# Minibinder design against UPF0147 protein KGY66_07345

The target is UPF0147 protein KGY66_07345 from a Thermoplasmatota archaeon.

Target sequence: MTDVDEKLKDVCKLMDEIKEDNSIPRNIREGADECNELLLESNDELDVRIASSIFKLQDLADDPNIPLHGRTLIWNVISKLESIKEEESS

Starting binder: SEAEIRSKRRRVGLLVRKKRELIEDIKEQFAGSGDEDAAESIAEQTILVDLAEEAVDQADFRLALSYHNSANDLMVELLR

A model of the two together, with the target as the first chain:
Amino acid sequence: MTDVDEKLKDVCKLMDEIKEDNSIPRNIREGADECNELLLESNDELDVRIASSIFKLQDLADDPNIPLHGRTLIWNVISKLESIKEEESS
Amino acid sequence: SEAEIRSKRRRVGLLVRKKRELIEDIKEQFAGSGDEDAAESIAEQTILVDLAEEAVDQADFRLALSYHNSANDLMVELLR
């Protein structure tokens, strides 16, 4: 298991807080699950997987039905993904 | 390259702007609550976001993300 894979699994654990929170609308919880699949199970290059996940998460964060704590969790995930991207850039 | 710096400034700058928007929403949620611990947390988050914004201006994106992530941790804890 690579260092990058460990970082991605840690991000996906943060996303589990979204998936398991029934106060967050189902479509948003399903979107978070799709992002986990993009990050962990896709055959694409790392930068494509991160970029695709960030675009999806931004859409979820803009959903008018998302509660504040859910929106906060999503932007936290986006930030962690940007940090991984910065650390792996070189 | 200038293109890479411009791209990072845009992406990290967006994170900082979104965090500032979230802080404003949180201030409104806690307005009038009298919760001193929340007020202290919000003040600390604001300082960290100010520092992150300054780091973005200096093109120090690792530092900006570090400050931003510290603000994130405080924000998530406050809303639990």
């Amino acid at each position: 298991m690579t260092d990058v894979d460990e970082k991605l699994k840690d991000v996906c654990k943060l996303m589990d807080e979204i998936k398991e929170d029934n106060s967050i609308p189902r479509n948003i919880r399903e979107g978070a699950d799709e992002c986990n699949e993009l990050l962990l199970e896709s055959n694409d290059e790392l930068d494509v997987r991160i970029a695709s996940s960030i675009f999806k998460l931004q859409d979820l964060a803009d959903d008018p039905n998302i509660p504040l704590h859910g929106r906060t969790l999503i932007w936290n995930v986006i930030s962690k993904l940007e940090s991984i991207k910065e650390e792996e850039s070189s | 390259s200038e293109a890479e710096i411009r791209s990072k400034r845009r992406r990290v700058g967006l994170l900082v702007r979104k965090k500032r928007e979230l802080i404003e929403d949180i201030k409104e949620q806690f307005a009038g609550s009298g919760d001193e611990d929340a007020a202290e947390s919000i003040a600390e988050q604001t300082i960290l976001v100010d520092l992150a914004e300054e780091a973005v201006d200096q093109a120090d994106f690792r530092l900006a993300l570090s400050y931003h992530n510290s603000a994130n941790d405080l924000m998530v804890e406050l809303l639990r």

All structures and binding effects here are computed, not measured.

## 1. L15K/D25N/M75L

In binder helix 1, L15 rests against target W75, I78, S79 and E82, while D25 contacts target L68 and pairs with R71. M75, in helix 3, meets target T72. With these mutations, the predicted verdict is severe impairment. No reliable pose emerges, so contacts cannot identify the culprit.

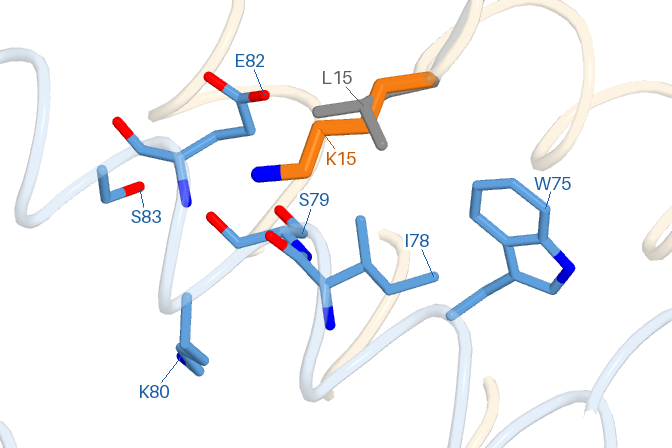
L15K overlaid on the earlier pose near target W75, I78, S79 and E82, with old side chain gray, new orange and target blue. The close-ups each come from a single predicted structure, whose polar contacts are dashed; the discussion ignores those that don't recur across predictions.

## 2. R11P/R62Q/D73L

R11 (helix 1) and R62 (helix 3) form salt bridges with target E82 and E86, respectively; D73 (helix 3) grazes target K80. Once these are replaced, the modelled interaction weakens sharply. Both bridges disappear and L73 has no stable partner. Lost charge pairing or proline distorting the helix could be responsible.

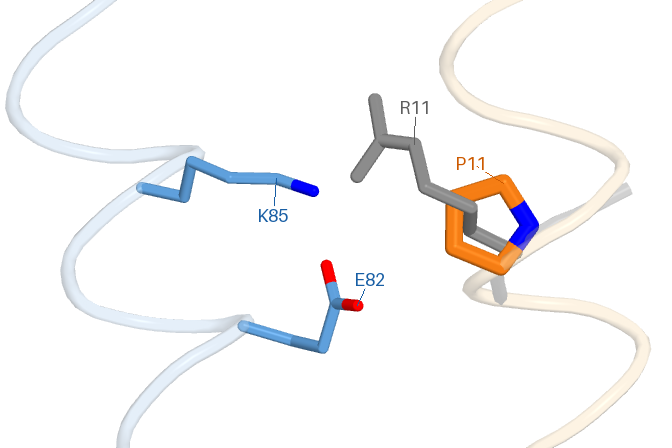
R11P with target E82 and K85.

## 3. K18L/N72Y/M75E

K18 (helix 1) lies against target W75. In helix 3, N72 hydrogen-bonds to target N76 and M75 touches target T72. This variant is predicted to be far less able to bind. L18 keeps its contact, Y72 spans target T72, W75 and N76, and E75 hydrogen-bonds to T72. Binder R11 and L15 lose some packing, suggesting a disturbed fit.

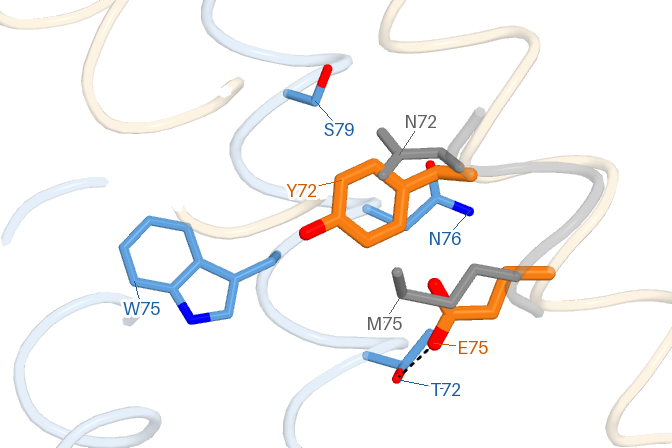
N72Y/M75E with target T72, W75, N76 and S79.

## 4. H68I

H68, in helix 3, hydrogen-bonds to target S79. Introducing H68I raises predicted affinity, and this variant becomes the incumbent. I68 only brushes S79, but binder L22 gains contact with target T72. The hydrogen bond appears dispensable, and a nonpolar side chain may let the helices settle better.

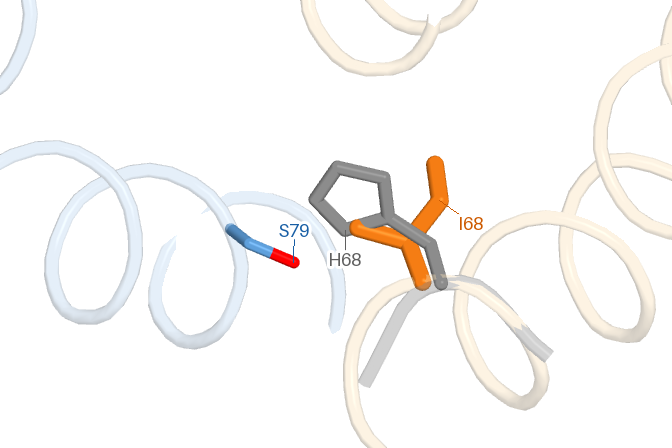
H68I with target S79.

## 5. R11N/L65H/L79Q

R11 pairs with target E82. In helix 3, L65 sits against target E82 and E86, and L79 against H69 and T72. For this variant, computed binding deteriorates. H65 and Q79 retain those neighbors, but N11 loses the salt bridge. That loss, or replacing two leucines with polar residues, may explain the decline.

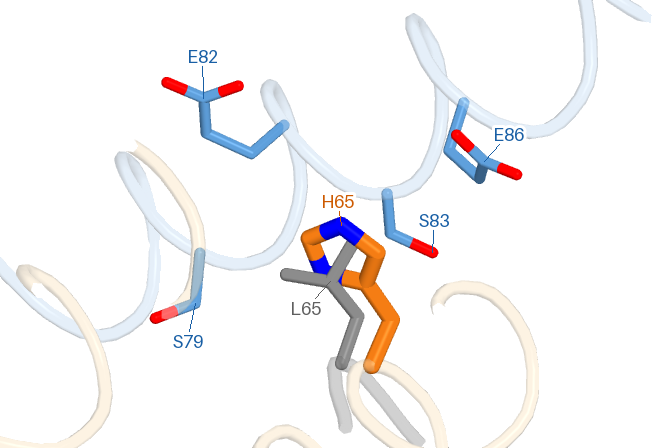
L65H with target S79, E82, S83 and E86.

## 6. L65K

L65 contacts target E82 and E86. If lysine is introduced, the predicted result is major impairment. K65 bridges to E86 but leaves E82, and binder R62 loses its hold on E86. Lysine may compete with R62 while sacrificing leucine's fit against the glutamates' carbon stems.

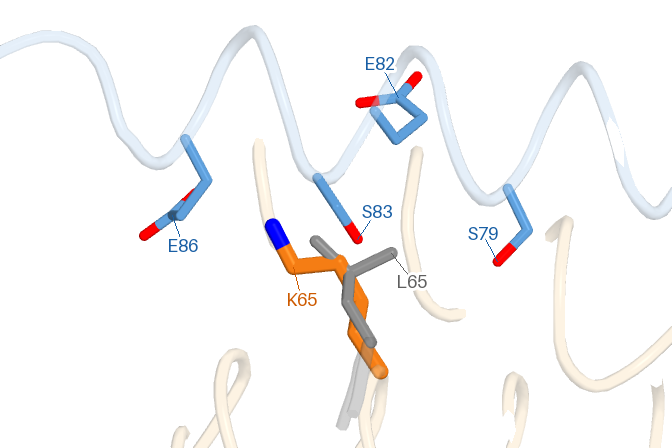
L65K with target S79, E82, S83 and E86.

## 7. E2R

E2, early in helix 1, has no lasting target contact. Once E2R is introduced, the modelled interaction persists essentially unaltered, and the incumbent stays. R2 also lacks a partner, probably explaining why charge reversal matters little.

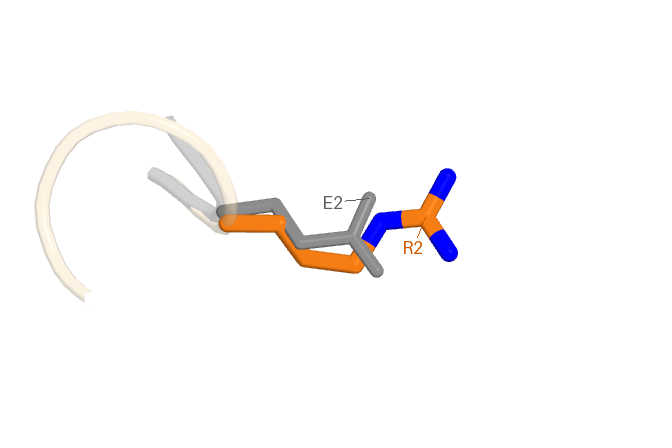
E2R, with no target residue close enough to draw.

## 8. L15F/L22K/I68D

L15 contacts target W75, S79 and E82; L22, also in helix 1, contacts target R71, T72 and W75; I68 skims target S79. The variant is predicted to be much less able to bind. It yields no dependable pose. Added bulk at 15 or burial of the new charges could be to blame.

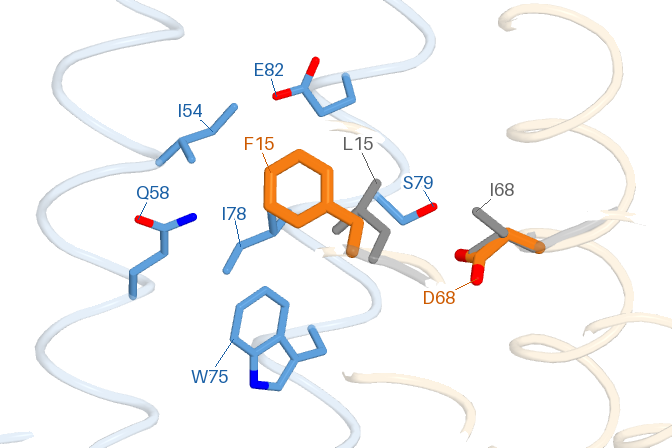
L15F/I68D overlaid on the earlier pose near target Q58, W75, S79 and E82.

## 9. L15D/D25L/Q29E

Along helix 1, L15 meets target W75, S79 and E82, D25 meets L68 and R71, and Q29 grazes L68. Introducing these mutations roughly keeps predicted affinity, leaving the incumbent in place. D15 still touches W75, and both it and binder K19 hydrogen-bond to S79. L25 keeps the L68 contact but loses the salt bridge. The new bonds may offset the losses.

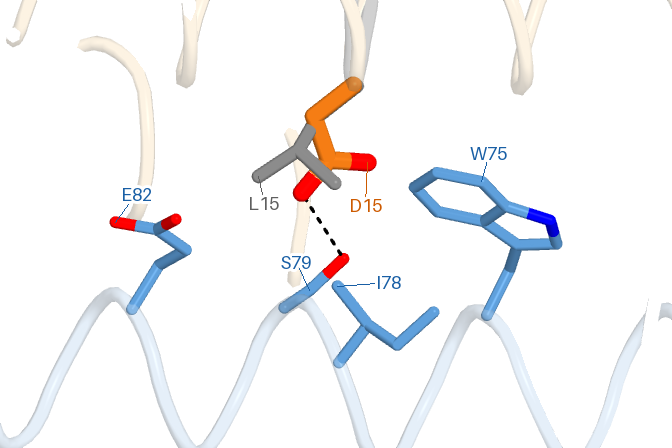
L15D with target W75, I78, S79 and E82.

## 10. K19A/S33T/I47K

K19 (helix 1), S33 (a loop) and I47 (helix 2) make no persistent target contacts. For this variant, predicted binding improves, making it the incumbent. The replacements also lack contacts. However, binder N69 now nestles against target S79 and K80 and hydrogen-bonds to K80's backbone, while R62 loses its salt bridge to target E86. The benefit seems indirect and cannot be assigned to one mutation.

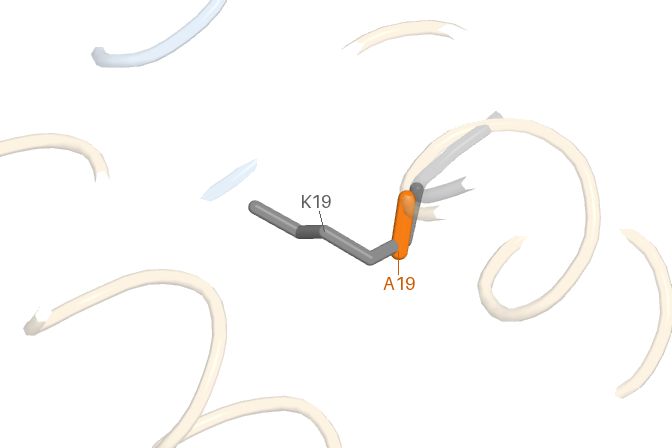
K19A, with no target residue close enough to draw.

## 11. K8V/Q29L/R80E

K8 (helix 1) pairs with target E86, Q29 brushes target L68, and the terminal R80 pairs with target E17. With these mutations, the predicted verdict is little change, so the incumbent stands. Both bridges go, and E80 faces a like charge. Binder R62 gains contacts with target E86 and S90, perhaps compensating.

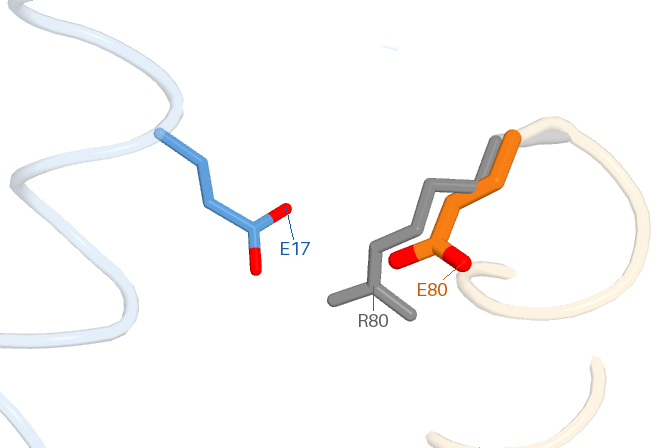
R80E with target E17.

## 12. D25Q/R62H/D73T

D25 pairs with target R71, R62 hydrogen-bonds to target E86's backbone, and D73 engages target N76 and K80. Once these are replaced, the modelled interaction holds about steady; the incumbent remains. Q25 hydrogen-bonds to R71, while H62 and T73 make only glancing contacts. The original charges appear nonessential.

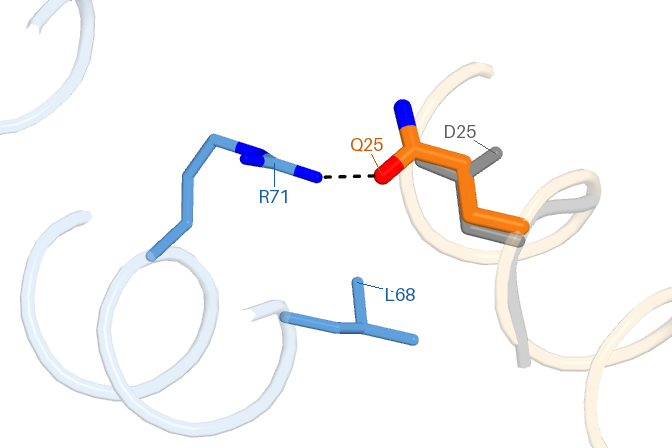
D25Q with target L68 and R71.

## 13. L14I/I26V/N72Y

In helix 1, L14 grazes target Q58 and W75, and I26 grazes L68. N72 touches target N76 and hydrogen-bonds to S79. This variant is expected to bind about as well as the incumbent, which stays. I14 settles against W75, V26 still skims L68, and Y72 covers W75, N76 and S79. Packing may replace the hydrogen bond, suggesting tyrosine alone does not explain variant 3.

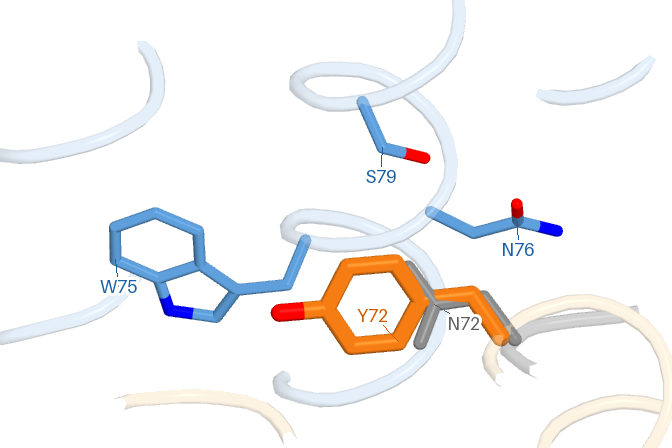
N72Y with target W75, N76 and S79.

## 14. D25E/A43E/S70E

D25 contacts target L68 and R71; A43 (helix 2) and S70 (helix 3) have no regular target partners. Introducing three glutamates leaves predicted affinity similar, and the incumbent is kept. E25 preserves both packing and salt bridge while the others stay unengaged, which likely accounts for the tolerance.

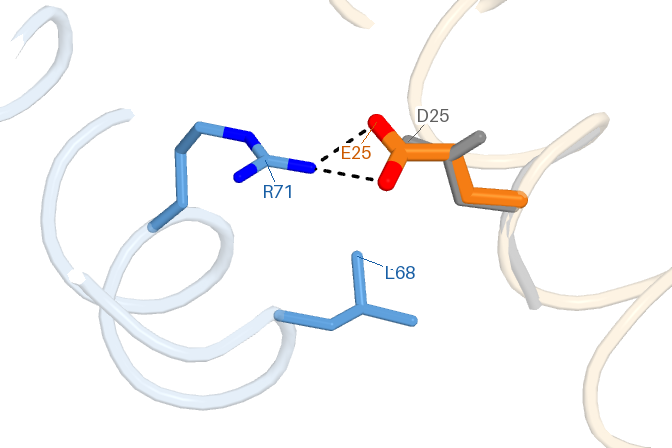
D25E with target L68 and R71.

## 15. K8P

K8 forms a salt bridge with target E86. For K8P, computed binding persists largely unchanged, and the incumbent holds. P8 hardly reaches E86, but binder R62 now leans against it. As in variant 11, this bridge appears expendable.

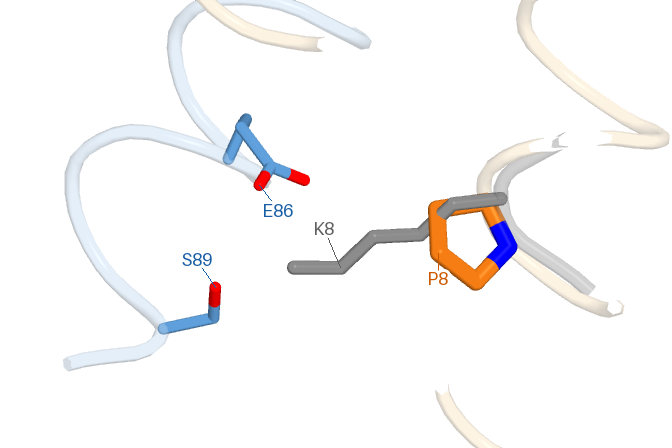
K8P with target E86 and S89.

## 16. K18R/N72S/M75F

K18 contacts target W75, N72 contacts N76 and S79, and M75 contacts T72. With these mutations, the predicted verdict is impairment. R18 and F75 keep their partners, and S72 hydrogen-bonds to N76 instead of S79. Binder R62 loses its bond to target E86's backbone. The contacts offer no clear explanation.

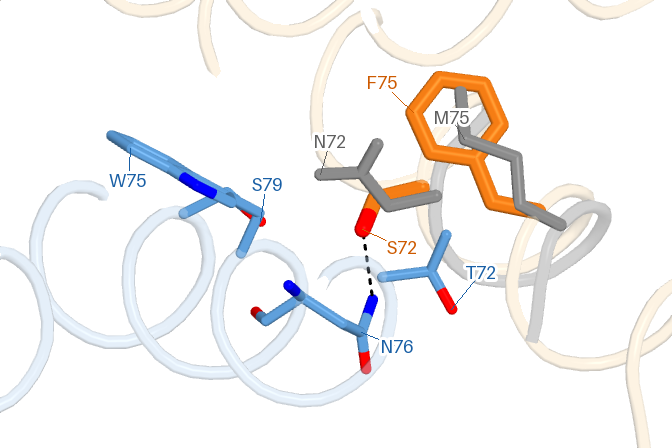
N72S/M75F with target T72, W75, N76 and S79.

## 17. L22I/I26S/D73E

L22 sits against target R71, T72 and W75, I26 brushes L68, and D73 engages N76 and K80. Once these are replaced, the modelled interaction stays much the same, as does the incumbent. I22 adds L68 to its contacts, S26 remains marginal, and E73 keeps the K80 bridge. Conserved chemistry at 22 and 73 probably preserves the fit.

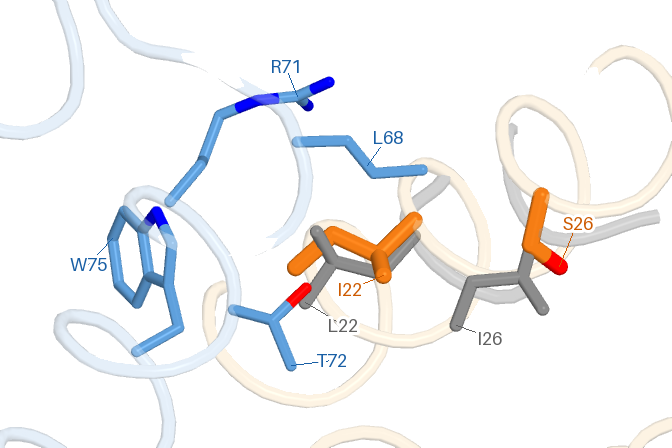
L22I/I26S with target L68, R71, T72 and W75.

## Overall best design

Variant 10 is best, carrying K19A/S33T/I47K/H68I. Its modelled interface is confident, and its predicted binding is far better than the starting design's.

Final sequence: SEAEIRSKRRRVGLLVRKARELIEDIKEQFAGTGDEDAAESIAEQTKLVDLAEEAVDQADFRLALSYINSANDLMVELLR

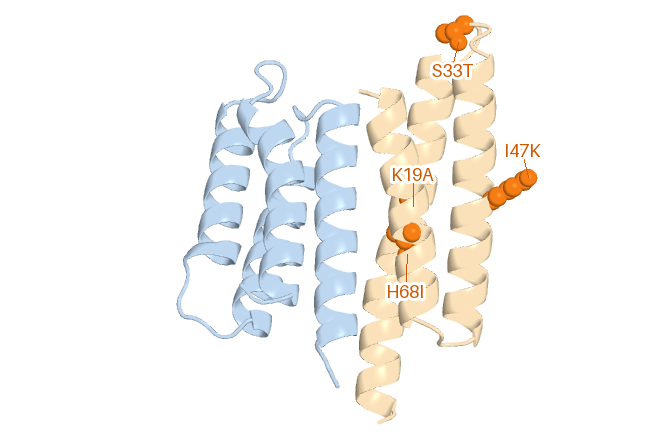
The final complex, with target pale blue, binder pale orange and side chains differing from the start as orange spheres.

## What the target wants

The predictions favor binder helices 1 and 3 lying along target residues 68–86. Single mutations give the clearest guidance: nonpolar isoleucine over histidine at binder position 68, and leucine over lysine at 65, beside target E82 and E86.

Grouped mutations support keeping an aliphatic residue at binder 22, against target R71, T72 and W75. Binder R11, K18, M75 and L79 are worth retaining, since every variant altering them fares worse, though none is isolated. Binder N69, never mutated, supplies hydrogen bonds to target S79, K80 and S83.

Binder 15 accommodates leucine or aspartate, and 72 asparagine or tyrosine, in the combinations tried. Salt bridges from binder 8, 25, 73 and 80 appear optional. The predictions argue against lysine at 65 and, less certainly, proline at 11, lysine or phenylalanine at 15, and new charges at 22 or 68.